The target is the lysozyme inhibitor LprI-like N-terminal domain-containing protein from Yersiniaceae.

Target sequence: MRMRIVALPLIFSAFFSTSPLAADKPESNCLQTAQNQAELNDCAAQTYKNADGEMNKSYKKVMDTLKSSPEKSKALLQAQRAWLKFRDADCAFLSSNSAGGSINAMNNALCLSERTTERTNSLNKIKKCDMGDPECQ

Starting minibinder: DEDEEEEEEELEEVARRVRRFIRSLRRLAKKAERGTAAFLELFIRSLQNAIFVSETPEELKEMAVELHEEKAKHMDPDIRKKVLKIFEEELEN

Here is the predicted structure of the unmutated complex.
Amino acid sequence: MRMRIVALPLIFSAFFSTSPLAADKPESNCLQTAQNQAELNDCAAQTYKNADGEMNKSYKKVMDTLKSSPEKSKALLQAQRAWLKFRDADCAFLSSNSAGGSINAMNNALCLSERTTERTNSLNKIKKCDMGDPECQ
Amino acid sequence: DEDEEEEEEELEEVARRVRRFIRSLRRLAKKAERGTAAFLELFIRSLQNAIFVSETPEELKEMAVELHEEKAKHMDPDIRKKVLKIFEEELEN
């Protein structure tokens, strides 16, 4: 046996359980090292928290570049509101097969994280275009 | 103009109520088992984002209600009841 998995010290739960900074492990790596559903939910929640923070930073930076145009600022705010409602509804739908229980929380958070990272990339592209980046066409 | 200033003050009042709701959810999360705590952190994050992007007091209220209704579908009954009570205290009254 077979359970030679025990010979893989990288899954040494002692390594991760002894860290008072377990919340500091990289989000993508924590999905691979988690040993139960509660740890997976923690990882997914932290991944979304970080992605949401990055999106809000990017959103603020774009809004800062639009300060001199109230019409563009309002249009971006309206777009962001509509997108947030879409993201939440879309991820609720996509995770609905796991509705109820702790698996739903993980699946929902991972969907939110992925969509939020995509939005961050879109916001960063908008910032470049507003500054005259020729790649934006 | 005074209508726009009044609305901004009302928005900040609603935001303060949402922040109180968030603080109560954090206290609940500290007492909850790990899976419930992770779920409540997701809810807290969504509420913080609603404060950030809302332009009017009605928009923030609407987003907070919609977030609570969506999240409630996935809470176990004991947590759902506690969260509903806090929501009513901070946002409906």

Every structure and every effect on binding described here is a computational prediction, not a measurement.

## Round 1: E59L

What happens with E59L, in the binder's third helix?

Computed binding goes down. E59 lies against target R81 and forms a salt bridge with it, which leucine cannot do. That loss is a plausible cause, though the variant cannot be placed reliably on the target. The starting design remains the baseline.

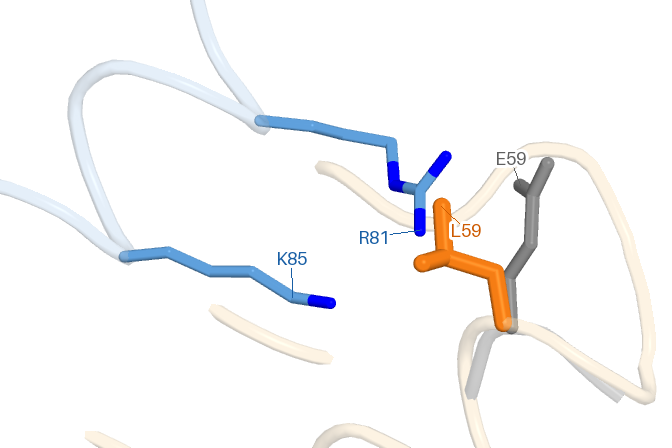
E59L overlaid on the earlier pose, with the old side chain in gray, the new one in orange and target R81 and K85 in blue. In every panel, a dashed line is a polar contact in that particular model; the text follows the consensus of the predictions, so the two can differ.

## Round 2: G35S

How does G35S, in the binder's second helix, fare?

It is predicted to be advantageous. Glycine only grazes target A38 and N41, whereas serine rests against A38 and hydrogen-bonds to N41. A small hydroxyl side chain seems well suited to reaching this amide without crowding it. G35S enters the baseline.

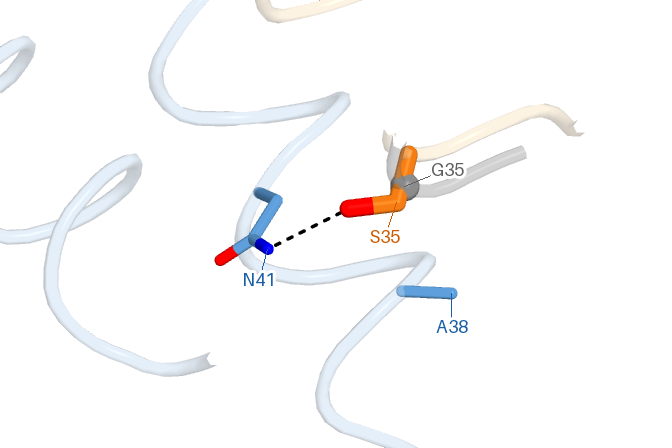
G35S beside target A38 and N41.

## Round 3: E66Y

What does E66Y do in the third helix?

It is predicted to weaken binding greatly. E66 forms a salt bridge with target K85, and tyrosine replaces its charge with a bulky neutral ring. Either charge or size could be responsible, as no dependable pose emerges for the variant. E66 stays.

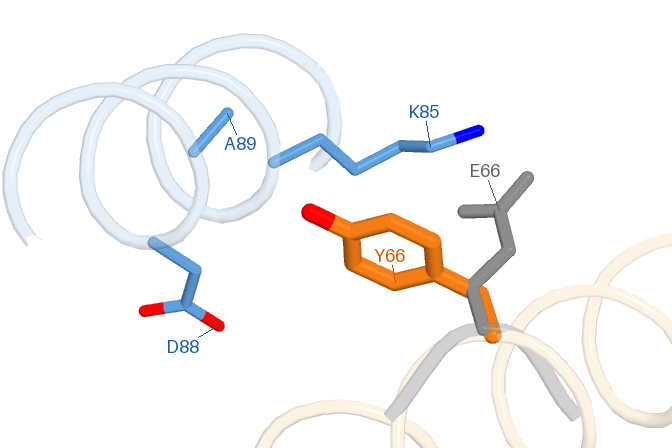
E66Y overlaid on the earlier pose, near target K85, D88 and A89.

## Round 4: E70N and H74N

What if the third helix takes E70N and H74N together?

Computed binding goes up sharply. At binder position 70, contact moves from target A92 to A89. H74 touches target A99 and hydrogen-bonds to N104. N74 touches both, hydrogen-bonds to the backbone of target A92 and makes a backbone-to-backbone hydrogen bond with target G100.

The compact amide may let the helix settle closer to this target loop, but neither substitution can be credited alone. Both are carried forward.

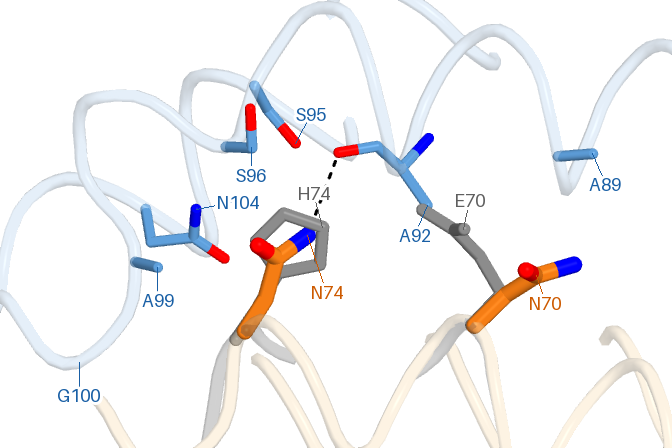
E70N and H74N near target A89, A92, A99, G100 and N104, with the old binder overlaid on the new pose.

## Round 5: R45Y

What follows from R45Y, in the second helix?

It is predicted to be tolerated, with no clear gain. R45 lies against target Y48, K49 and D52, forming a salt bridge with D52 while sitting close to the like charge of K49. Tyrosine keeps only the Y48 and K49 contacts, so the relief from repulsion may offset the loss of D52. The baseline is unchanged.

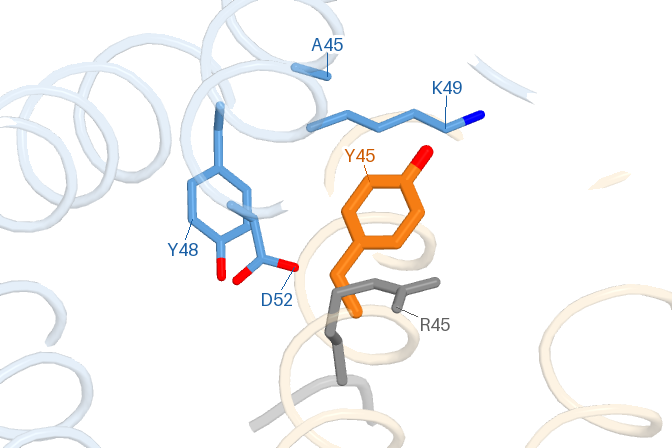
R45Y among target A45, Y48, K49 and D52.

## Round 6: L42N

How does the design respond to L42N, in the same helix?

The substitution is disfavored by the calculation. L42 nestles among target A45, Y48, A105, N108 and A109, of which asparagine retains only Y48. The salt bridge from binder R45 to target D52 also disappears. A polar amide is probably a poor match for this largely nonpolar patch, and L42 is kept.

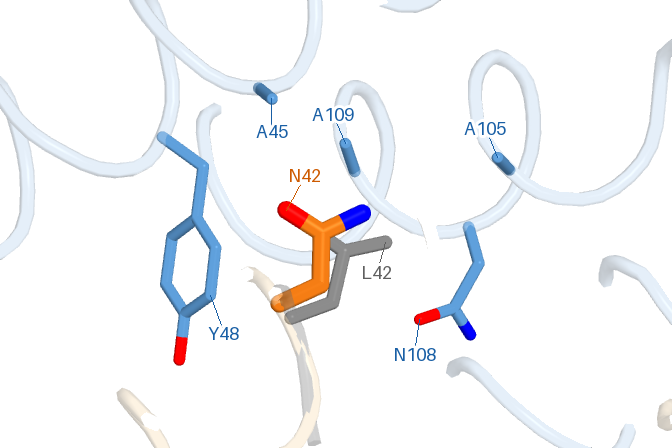
L42N facing target A45, Y48, A105, N108 and A109.

## Round 7: V53A

What is the effect of V53A, near the end of the second helix?

It is predicted to be severely damaging. Valine sits against target R81 and L84. With alanine, the binder shifts, position 53 meets target K85 instead, and binder S35 loses its hydrogen bond to target N41. Valine's branched hydrocarbon appears to help seat the whole helix, and the baseline retains it.

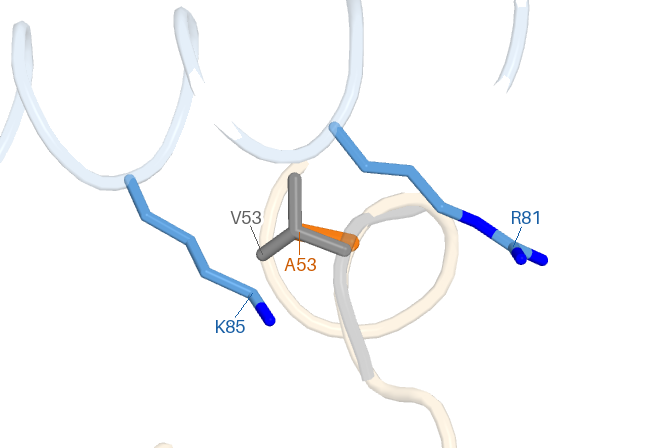
V53A near target R81 and K85, with the old binder overlaid on the new pose.

## Round 8: M63A

How does M63A, in the third helix, turn out?

Computed binding goes down steeply. Methionine reaches target L84 and K85, while alanine makes no lasting contact. The long, flexible side chain probably covers the leucine and the hydrocarbon stem of the lysine, beyond the reach of a methyl group. M63 stays.

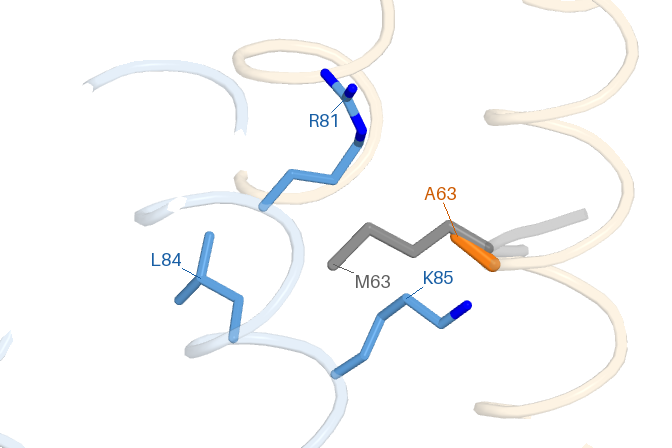
M63A opposite target R81, L84 and K85.

## Round 9: R34Y

What comes of R34Y, in the second helix?

The calculation strongly disfavors it. R34 touches target A38 and forms a salt bridge with D42. Tyrosine touches target A38 and E39 but offers no charge to this acidic patch, a likely reason for the decline. Binder S35 and E59 also lose their respective bonds to target N41 and R81. The substitution is dropped.

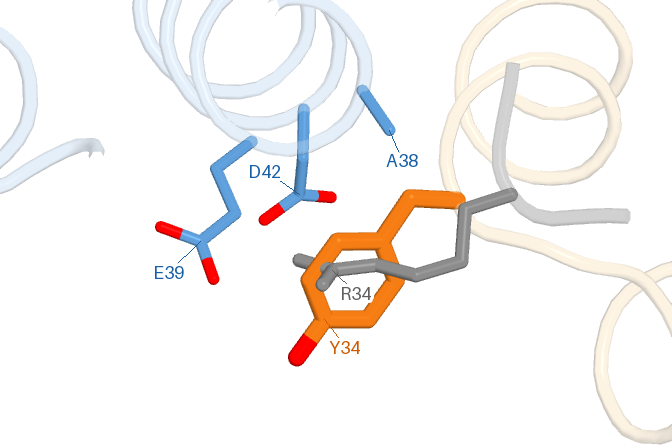
R34Y beside target A38, E39 and D42.

## Round 10: R45I

What happens when the second helix carries R45I?

This substitution is predicted to strengthen binding. Isoleucine gives up the salt bridge to target D52 but still lies against Y48, K49 and D52, with no positive charge beside K49. Binder S46 also gains a hydrogen bond to target Y48.

Tyrosine removes the same charge without benefit, so the fit of a branched aliphatic side chain probably matters too. R45I joins the baseline.

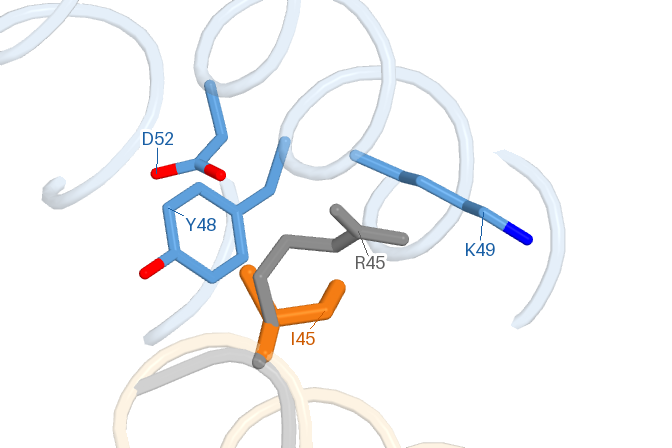
R45I against target Y48, K49 and D52.

## Round 11: I45V

What does shortening that side chain with I45V do?

Computed binding holds about level. Valine meets target Y48, K49 and D52 just as isoleucine does, suggesting that the extra carbon is dispensable. Elsewhere, a salt bridge forms between binder E41 and target K49, while that between binder E62 and target R81 is lost. The baseline keeps I45.

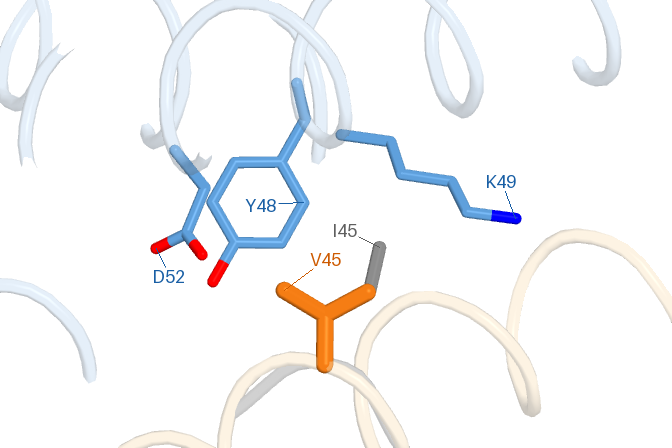
I45V alongside target Y48, K49 and D52.

## Round 12: L42V

How does L42V, a helical turn away, compare with the baseline?

It is predicted to be tolerated. Valine keeps leucine's contacts with target A45 and Y48 but no longer reaches A105, N108 or A109. Set beside L42N, this suggests that nonpolar character matters more here than full reach. With no clear gain, L42 remains.

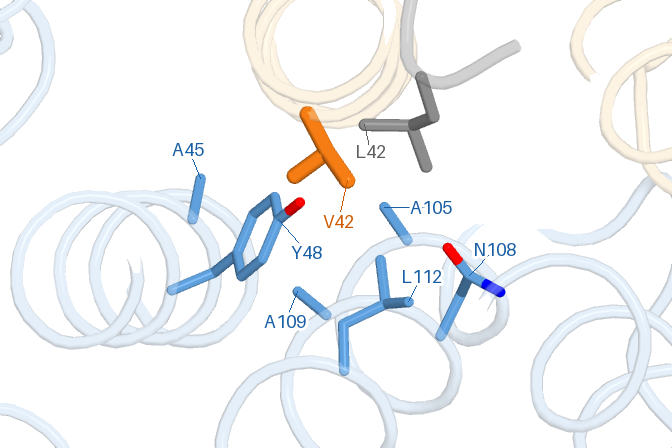
L42V near target A45, Y48, A105, N108, A109 and L112.

## Round 13: R34Y and N49H

What results from pairing R34Y with N49H in the second helix?

The pair is predicted to be highly damaging. Y34 touches target D42 without arginine's salt bridge. N49 hydrogen-bonds to target D52 and N56, whereas H49 bonds to D52 and R87, with both side chains touching target L84. The binder also shifts position.

R34Y is strongly disfavored alone on an earlier baseline, so the part played by N49H is unclear. Neither is kept.

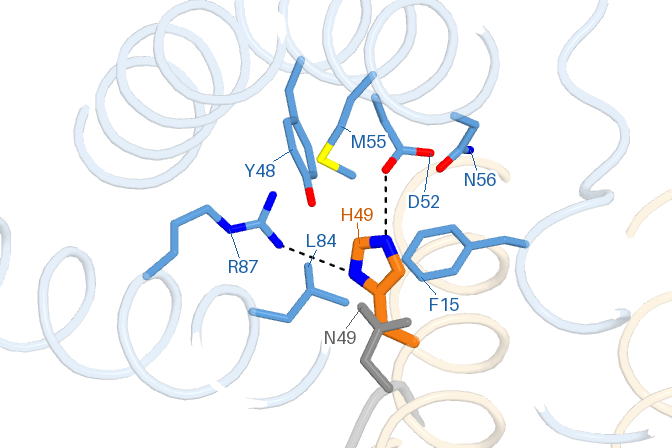
N49H among target D52, N56, L84 and R87.

## Round 14: L67F and D76S

What about L67F in the third helix, combined with D76S in the following loop?

The combination is favored by the calculation. L67 touches target D88, and the larger phenylalanine also reaches L84, plausibly extending the nonpolar contact. Binder position 76 only brushes target G100 as either aspartate or serine. Elsewhere, binder L42 gains contact with target L112, while binder E66 loses its salt bridge to target K85.

The individual contributions cannot be separated, and both substitutions enter the baseline.

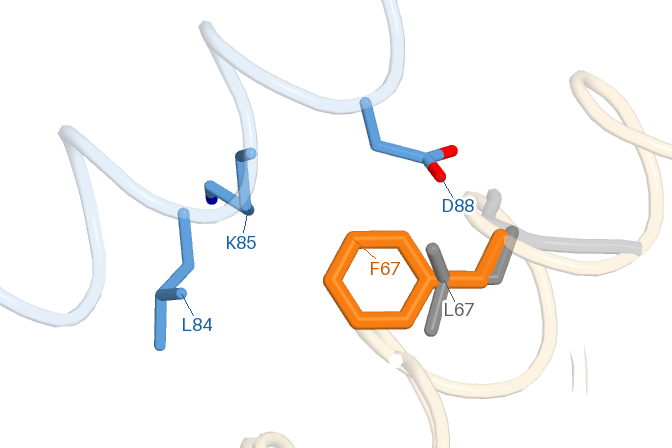
L67F beside target L84, K85 and D88.

## Round 15: N70L

Where does N70L, in the third helix, leave the design?

Predicted binding is about the same. N70 hydrogen-bonds to target D88 and touches A89 and A92, while leucine simply rests against D88 and A89. Binder K71 loses its salt bridge to target D88, but new hydrogen bonds from binder S46 and S54 to target D88 and R81, respectively, may compensate. N70 stays.

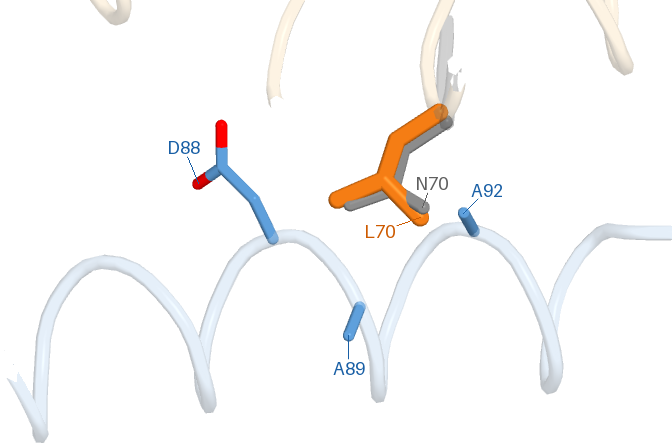
N70L near target D88, A89 and A92.

## Round 16: E59L

How does E59L behave in the third helix of the current baseline?

It is predicted to weaken binding substantially. Glutamate's salt bridge to target R81 is gone, and leucine finds no steady partner. The binder shifts, and its S35 loses the hydrogen bond to target N41. Together with round 1, this suggests that the charge pair helps hold the binder in place. E59 is retained.

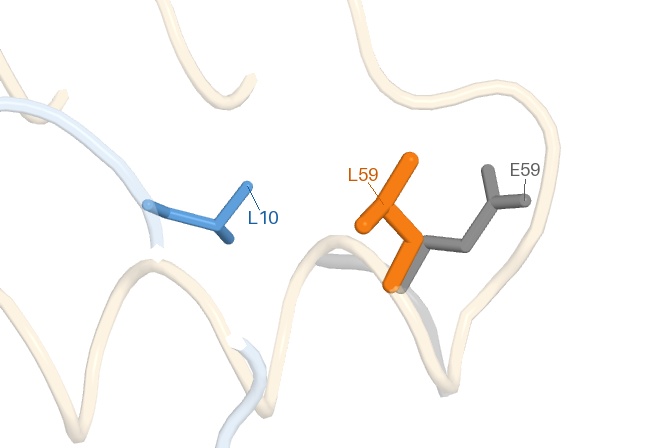
E59L with target L10 shown and the old binder overlaid on the new pose.

## The resulting design

The best design is the baseline from round 14, carrying G35S, R45I, L67F, E70N, H74N and D76S. Its interface is modelled with confidence, and its computed binding is far better than that of the starting design.

Final sequence: DEDEEEEEEELEEVARRVRRFIRSLRRLAKKAERSTAAFLELFIISLQNAIFVSETPEELKEMAVEFHENKAKNMSPDIRKKVLKIFEEELEN

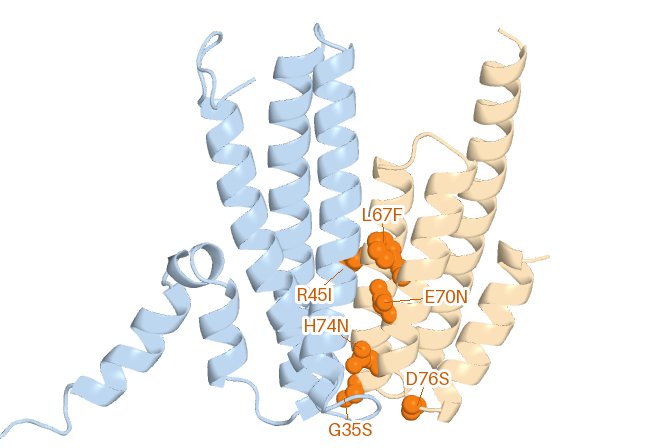
The whole final complex, with the target in pale blue, the binder in pale orange and the side chains that differ from the start as orange spheres.

## What does this target want from a binder?

The predictions favor nonpolar side chains on two target patches. Around target Y48, leucine or valine suits binder position 42, and isoleucine or valine suits position 45. Around target L84, binder V53 and M63 appear to carry much of the interface, joined by F67, which is favored in combination with S76.

Among polar contacts, the calculations favor arginine at binder position 34 facing target D42, glutamate at 59 facing target R81, and serine at 35 facing target N41. Asparagines at binder positions 70 and 74 are favored as a pair, with N74 meeting the target backbone at A92 and G100, while position 70 also tolerates leucine.

The predictions argue against trimming binder V53 or M63 to alanine, placing a polar amide at position 42, or replacing the charged R34, E59 or E66 with bulky neutral side chains.